Reading the interface of a minibinder for phenylalanine–tRNA ligase

The target is the alpha subunit of phenylalanine–tRNA ligase from Enterobacteriaceae, part of the enzyme that loads phenylalanine onto its tRNA. The sequence used here may cover just one domain. The site is mostly helical, with a short loop, and mixes charged, polar and nonpolar side chains.

The target sequence is: MSHLAELVASATAAINQASDVAALDNVRVEYLGKKGHLTLQMTTLRELPPEERPAAGAVINEAKEQVQQALNARKASLESAALNARLAAETIDISLPGRRIENGGLAPGYAYHRSY

The starting design is a 91-residue minibinder: EPMMTLDEAERILRRKVKDPAKRDLILDIIDYIRRNIKDPEDREELADNALIAIDMAAKGGAKPIRFFLNMLKEFIPVPEEFLRRLRRLEQ

Predicted complex (target, then binder):
Amino acid sequence: MSHLAELVASATAAINQASDVAALDNVRVEYLGKKGHLTLQMTTLRELPPEERPAAGAVINEAKEQVQQALNARKASLESAALNARLAAETIDISLPGRRIENGGLAPGYAYHRSY
Amino acid sequence: EPMMTLDEAERILRRKVKDPAKRDLILDIIDYIRRNIKDPEDREELADNALIAIDMAAKGGAKPIRFFLNMLKEFIPVPEEFLRRLRRLEQ
């Protein structure tokens, strides 16, 4: 059988190196897509007796889950960074003292966005 | 070598999984696959993965159903209704 621990380590390293959502999706496809490295481990189950296949499949699924959890966490981090950059831009426009903005009291109240 | 079909997966589901909430969710996922995935090779791969989920879910827990839905996402978008039902099972 393949070295699932090595595949998980390689996927995790690639996830940590992805700098945007597009690069992260390429990592997802490479490891978890229909032809991904971890997905292809499922084809080895046909070499096993039928009674052993569910247990072996569960081991592969746990590895895929570990990588999927890392992908989800990285995606959330990248999306949070994009939201924070938007909020910072909005805050700068509203909050800077001495600007020619004539708001003496009220600013738009929405500093949060839930679109992710 | 034996090939799993969605009809065989459903038969095994009905025999092995007695919890109505788990059984009905997996059955609805199988029906969703029937309606939306016509490629025989894709159907066979999904039937094999459904059997793994069925055997594991019969032993307890909802985690095997989450694995199956994660696999299905690589073939077709998964309806939010399935995810809501899964979250209730995971409580």
């Amino acid at each position: 059988m393949s070295h699932l621990a090595e595949l998980v380590a390689s996927a995790t390293a690639a996830i940590n190196q992805a700098s945007d959502v597009a690069a992260l999706d390429n990592v997802r496809v490479e490891y978890l897509g229909k032809k991904g490295h971890l997905t292809l481990q499922m084809t080895t189950l046909r070499e096993l007796p039928p009674e052993e296949r569910p247990a072996a499949g569960a081991v592969i699924n746990e590895a895929k889950e570990q990588v999927q959890q890392a992908l989800n966490a990285r995606k959330a981090s990248l999306e949070s960074a994009a939201l924070n950059a938007r909020l910072a831009a909005e805050t700068i426009d509203i909050s800077l003292p001495g600007r020619r903005i004539e708001n003496g009291g009220l600013a738009p109240g929405y500093a949060y966005h839930r679109s992710y | 070598e034996p090939m799993m079909t969605l009809d065989e997966a459903e038969r095994i589901l009905r025999r092995k999984v007695k919890d109505p909430a788990k059984r009905d969710l997996i059955l609805d996922i199988i029906d969703y696959i029937r309606r939306n995935i016509k490629d025989p090779e894709d159907r066979e791969e999904l039937a094999d993965n459904a059997l793994i989920a069925i055997d594991m879910a019969a032993k307890g827990g909802a985690k095997p159903i989450r694995f199956f839905l994660n696999m299905l996402k690589e073939f077709i978008p998964v309806p939010e209704e399935f995810l809501r039902r899964l979250r209730r099972l995971e409580q």

Every structure and outcome here is a computational prediction, and none has been tested in the lab.

The starting binder meets the target through its third and fourth helices. Helix 3 reaches target Lys34, Leu45, Arg46, Pro54 and Ala58, while helix 4 meets target Arg28, the stretch from Leu32 to Lys34, and Asn61, Glu62 and Glu65. Each candidate makes one substitution in the running best and is compared with it.

The first candidate, D55N in helix 3, ranks lower than the start and is set aside. Binder Asp55 rests against target Pro54, but with asparagine the binder cannot be placed reliably, so there are no new contacts to read. The two side chains are nearly the same size, which points to the lost negative charge as the likely cause.

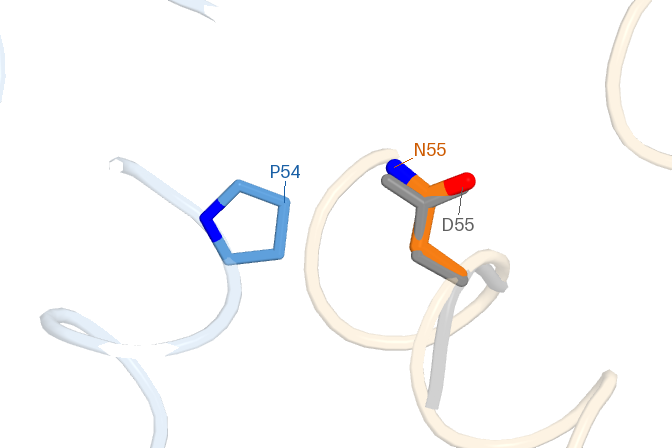
D55N beside target Pro54, with the variant laid onto the earlier pose, the old side chain in gray, the new one in orange and the target in blue. The close-ups each come from a single predicted structure, whose polar contacts are dashed; the text goes by what most predictions agree on, which may be fewer bonds.

E45I, also in helix 3, is predicted to stabilize the complex greatly and becomes the running best. Binder Glu45 only grazes target Thr39, whereas Ile45 packs against target Leu40. Other contacts form too, with binder Glu41, Asp48 and Asn49 meeting target Lys35, Thr43 and Met42, respectively. A branched hydrocarbon probably suits the neighboring leucine better than a charge does, and may help seat the whole helix.

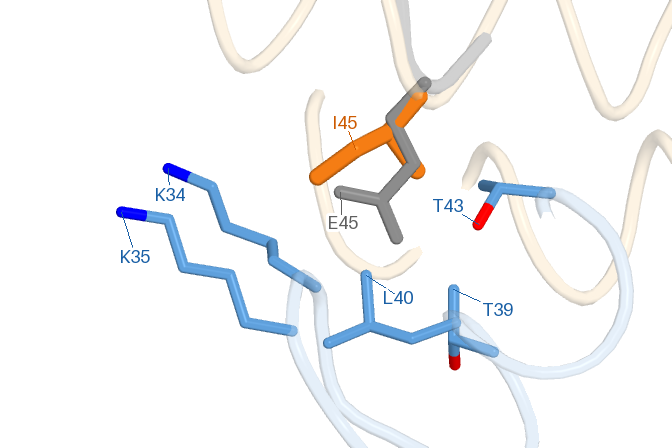
E45I among target Lys34, Lys35, Thr39, Leu40 and Thr43, with the old binder laid onto the new pose.

In helix 4, E74Y is expected to hurt badly and is dropped. Binder Glu74 forms a salt bridge with target Arg28 and lies against Leu32, Gly33 and Lys34. The tyrosine variant has no dependable pose. A neutral ring cannot replace the charge pair, and it may also be too bulky to sit beside this loop.

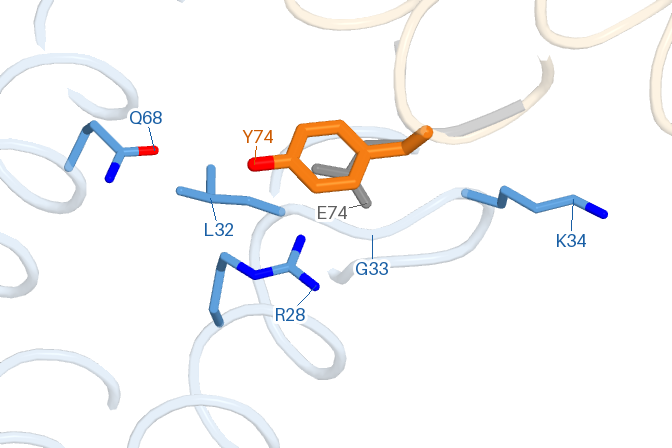
E74Y laid onto the earlier pose, near target Arg28, Leu32, Gly33, Lys34 and Gln68.

F67K ranks far lower than the running best. Binder Phe67, in helix 4, lies across target Asn61 and Glu65, and Lys67 keeps only the contact with Asn61. A lysine might look like a natural partner for that glutamate, yet no salt bridge appears. The broad face of a ring seems to cover this patch better than a flexible, charged chain.

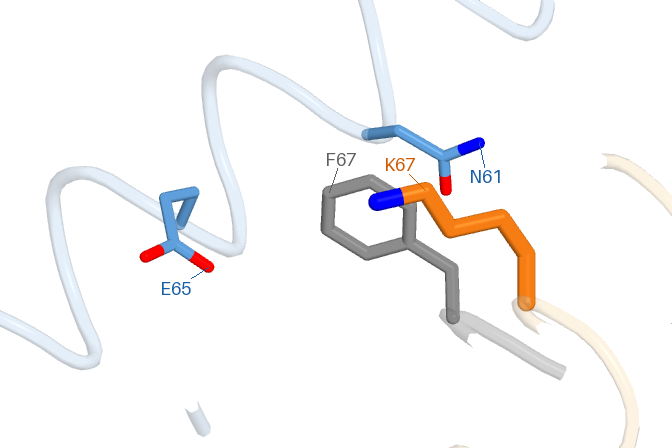
F67K next to target Asn61 and Glu65.

Back in helix 3, D55E is expected to help, and it joins E45I in the running best. By this stage binder Asp55 has a salt bridge to target Arg53 as well as its contact with Pro54. Glu55 keeps the bridge and lets go of the proline, while binder Asn49 gains a hydrogen bond to the backbone of target Thr39. The extra methylene may let the charges pair more comfortably.

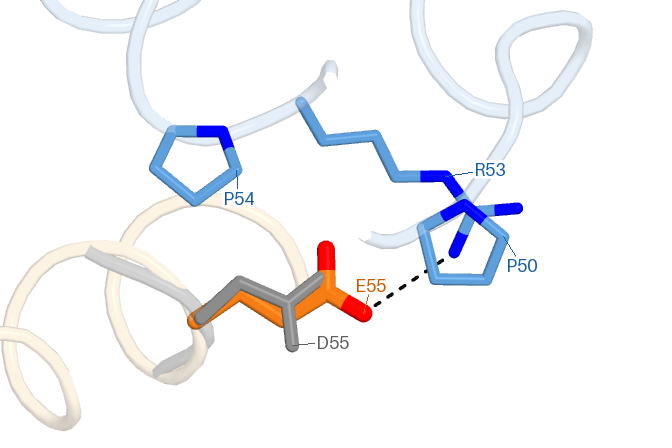
D55E with target Pro50, Arg53 and Pro54.

D48F is predicted to destabilize the complex and is not kept. Binder Asp48 touches target Thr43 and makes a salt bridge with Arg46. Phe48 instead spreads over target Met42, Leu45, Arg46 and Arg53, and the binder shifts. Binder Asp42 and Glu44 gain salt bridges, but Ile45 comes off target Leu40 and binder Asn49 loses its hydrogen bond. The ring apparently finds its contacts at the expense of a better overall fit.

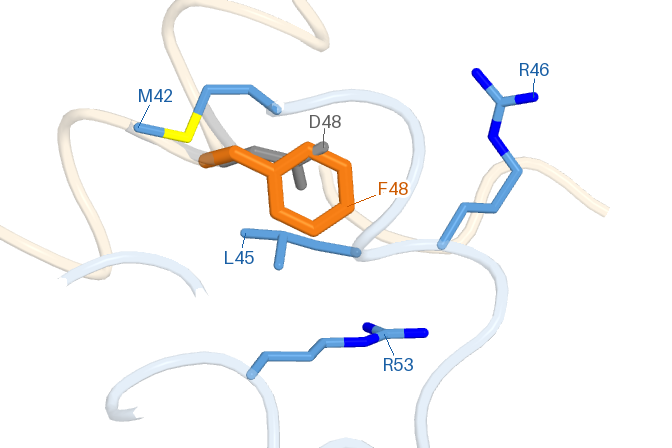
D48F among target Met42, Leu45, Arg46 and Arg53, with the old binder laid onto the new pose.

A turn further along helix 3, I52V ranks lower, so the isoleucine stays. Binder Ile52 nestles against target Met42, Leu45 and Arg53. Valine, one carbon smaller, still reaches the first two but misses the arginine. Binder Glu44 picks up target Arg46, while binder Glu41 and Asn49 give up contacts. The shorter side chain probably leaves this largely nonpolar patch underfilled.

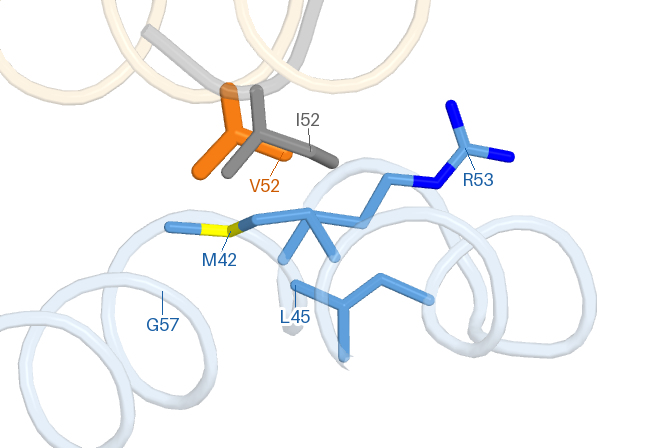
I52V with target Met42, Leu45, Arg53 and Gly57.

At the binder's N-terminus, E1S ranks higher and is carried forward. Neither Glu1 nor Ser1 holds a lasting contact with the target. Nearby, binder Thr5 in helix 1 gains a hydrogen bond to target Arg46, while the one from binder Asn49 to the backbone of target Thr39 disappears. The effect may be indirect, and the contacts do not clearly explain it.

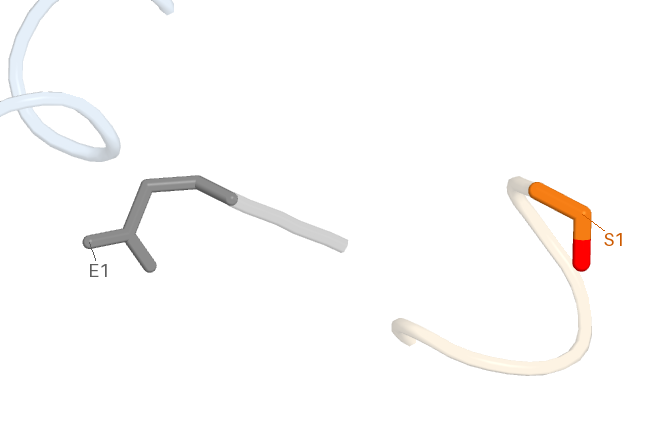
E1S with the old binder laid onto the new pose and no target residue close enough to draw.

N49V is predicted to destabilize the complex severely and is discarded. Binder Asn49, in helix 3, sits against target Met42, which valine hardly reaches. Binder Phe67 and Met71 gain contacts, but Thr5 and Leu51 lose target Arg46, and binder Ile52 loses target Arg53. A nonpolar neighbor does not guarantee that a nonpolar residue will suit, and valine's branching close to the backbone may be a poor fit here.

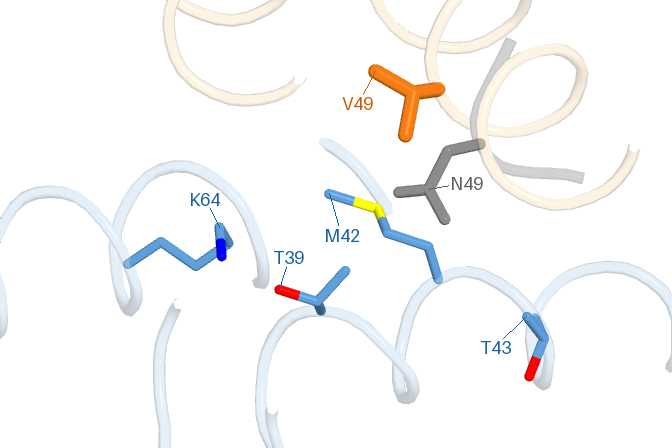
N49V near target Thr39, Met42, Thr43 and Lys64.

At the same position, N49Y ranks far lower, leaving asparagine in place. Binder Tyr49 keeps the contact with target Met42, adds one with Thr39, and hydrogen bonds to both Lys64 and the Thr39 backbone. Meanwhile binder Thr5 and Leu51 lose target Arg46, and binder Asp48 loses target Thr43. Taken with the valine result, this suggests that asparagine's compact, polar shape lets its neighbors settle in a way that neither replacement does.

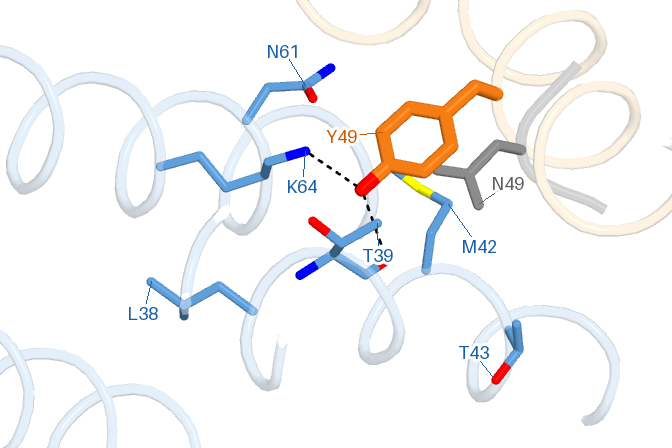
N49Y among target Leu38, Thr39, Met42, Thr43, Asn61 and Lys64.

E41R is expected to neither help nor hurt, and the running best is unchanged. Binder Glu41, early in helix 3, makes a salt bridge with target Lys35, whereas Arg41 merely brushes Lys35 and Leu40. That the charge can be reversed suggests this bridge is worth little, as is common for ion pairs exposed to water.

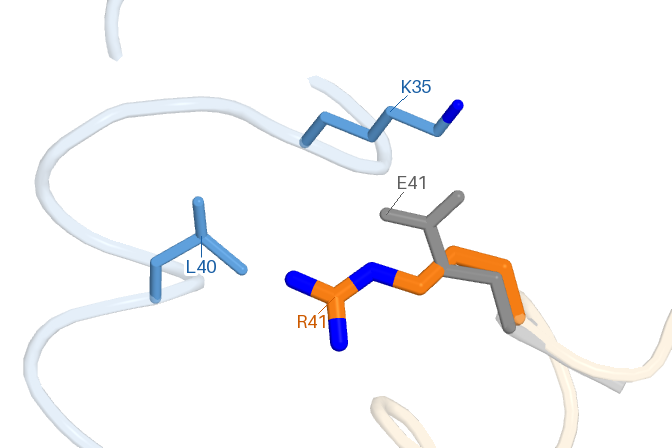
E41R beside target Lys35 and Leu40.

With E74S, the design ranks far lower, so the glutamate remains. Binder Ser74 hydrogen bonds to the backbone of target Leu32, but the salt bridge with Arg28 and the contact with Gly33 are gone, along with some more distant contacts to target Thr43 and Arg46. Both a large and a small neutral residue fare poorly here, so the missing charge is a likelier explanation than bulk alone.

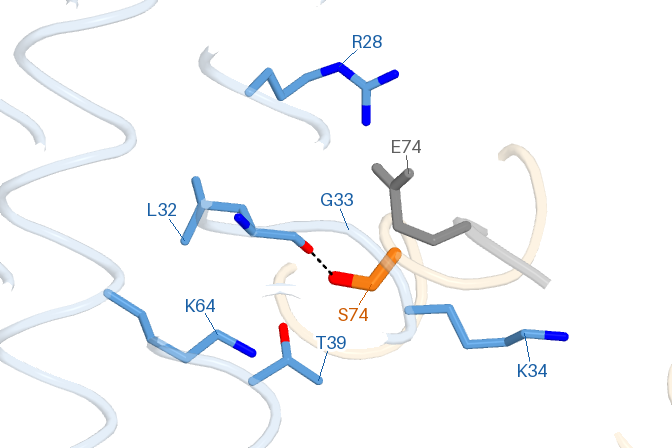
E74S with target Arg28, Leu32, Gly33, Lys34, Thr39 and Lys64.

D48N ranks about level with the running best and is not adopted. Binder Asn48 still touches target Thr43 and replaces the salt bridge to Arg46 with a hydrogen bond. Elsewhere, binder Asn49 regains its hydrogen bond to the target backbone as binder Thr5 loses its bond to target Arg46. Set beside D48F, this implies that a small polar side chain matters more at position 48 than the charge itself.

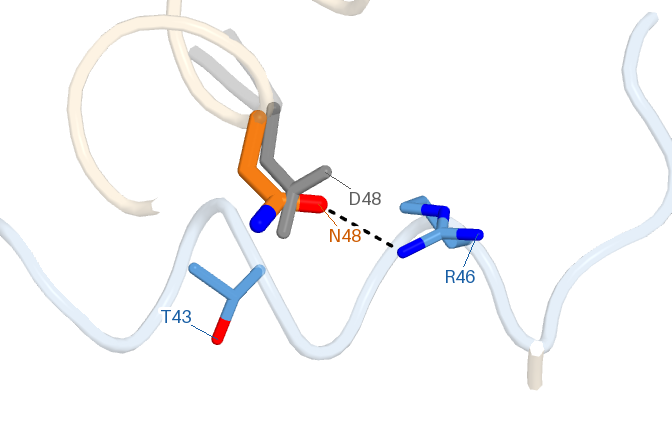
D48N next to target Thr43 and Arg46.

In helix 4, F75E is expected to hurt a great deal and is left behind. Binder Phe75 leans on target Lys34, and with glutamate the binder's placement becomes uncertain. An acid beside a lysine sounds attractive, but most of a lysine side chain is hydrocarbon. The ring plausibly supplies packing against that stem which a carboxylate cannot, though without a reliable pose this remains a guess.

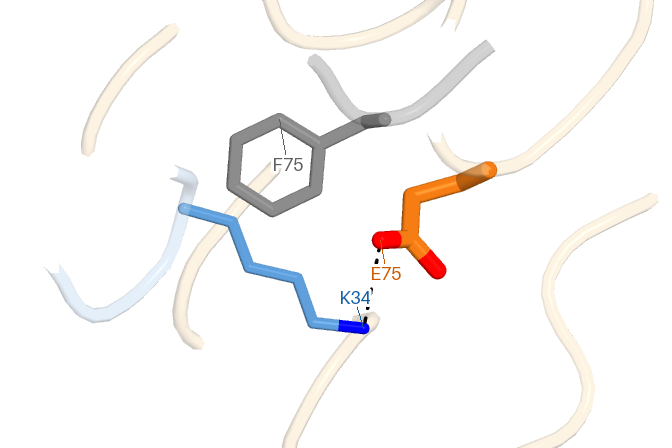
F75E beside target Lys34.

K59Y makes no appreciable difference to the ranking, and the lysine is retained. Binder Lys59, late in helix 3, rests on target Pro54, and Tyr59 does the same. Either the lysine's carbon chain or the tyrosine's ring seems able to provide that contact.

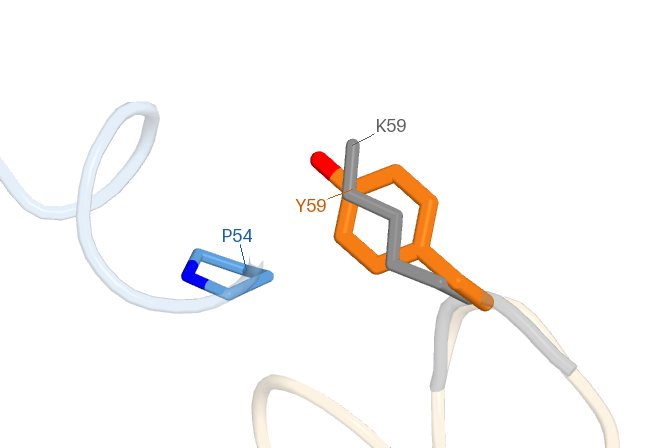
K59Y beside target Pro54.

I45H is predicted to destabilize the complex sharply and is not taken up. Where binder Ile45 packs against target Leu40, His45 only skims Lys34, Thr39 and Leu40. Binder Glu41 and Asp48 also lose the packing against target Lys35 and Thr43 that arrives with E45I, and new contacts with target Arg46 and Pro54 evidently do not compensate. Histidine and glutamate both trail isoleucine by a wide margin, which supports a need for nonpolar packing here.

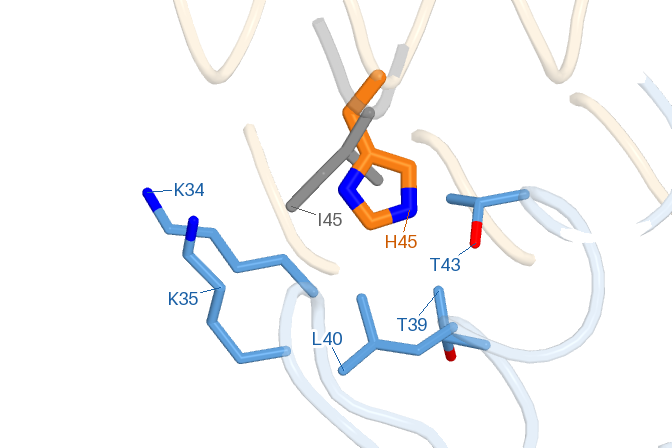
I45H among target Lys34, Lys35, Thr39, Leu40 and Thr43.

E55R ranks lower, and the running best keeps its glutamate. The salt bridge from binder Glu55 to target Arg53 gives way to two positive charges close together, and binder Thr5 and Leu51 lose touch with target Arg46. Repulsion probably contributes. Since neutral asparagine also trails an acid at this position, negative charge looks like the common thread.

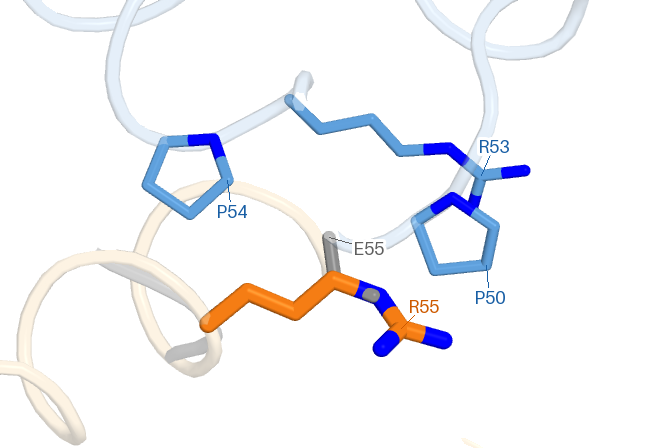
E55R with target Pro50, Arg53 and Pro54.

The best design overall carries E1S, E45I and D55E. It ranks far higher than the start, and its interface is predicted with confidence.

Its sequence is: SPMMTLDEAERILRRKVKDPAKRDLILDIIDYIRRNIKDPEDREILADNALIAIEMAAKGGAKPIRFFLNMLKEFIPVPEEFLRRLRRLEQ

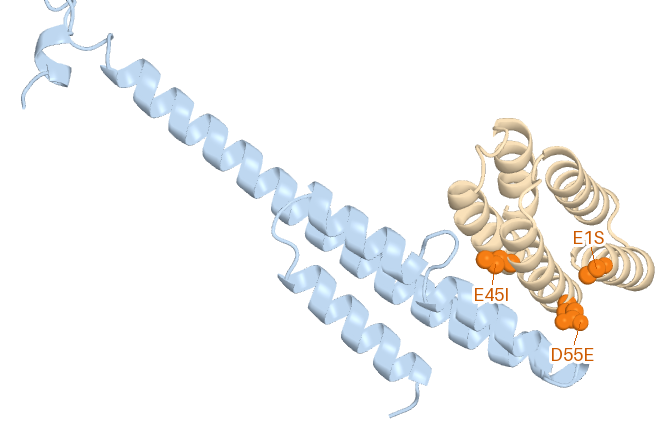
The whole final complex, with the target in pale blue, the binder in pale orange and the side chains changed by E1S, E45I and D55E as orange spheres.

Against this target, the predictions favor nonpolar packing from two helices, flanked by acids that reach particular arginines. On binder helix 3, that means isoleucine at 45 against target Leu40, and isoleucine in preference to valine at 52 against target Met42, Leu45 and Arg53. On helix 4, it means keeping the aromatic rings of Phe67, over target Asn61 and Glu65, and Phe75, on target Lys34. The acids that appear to count most are binder Glu74, paired with target Arg28, and binder Glu55, paired with target Arg53, where glutamate outranks aspartate.

Between the isoleucines, the predictions favor compact polar residues: aspartate or asparagine at binder position 48, and asparagine at 49. Binder positions 41 and 59 tolerate the substitutions tried, and serine is preferred to glutamate at position 1 for reasons that remain unclear. The changes to avoid are a polar residue at 45, a large ring at 48 or 49, valine at 49, loss of the negative charge at 55 or 74, and trading either phenylalanine for a charge, even when the opposite charge sits right across the interface.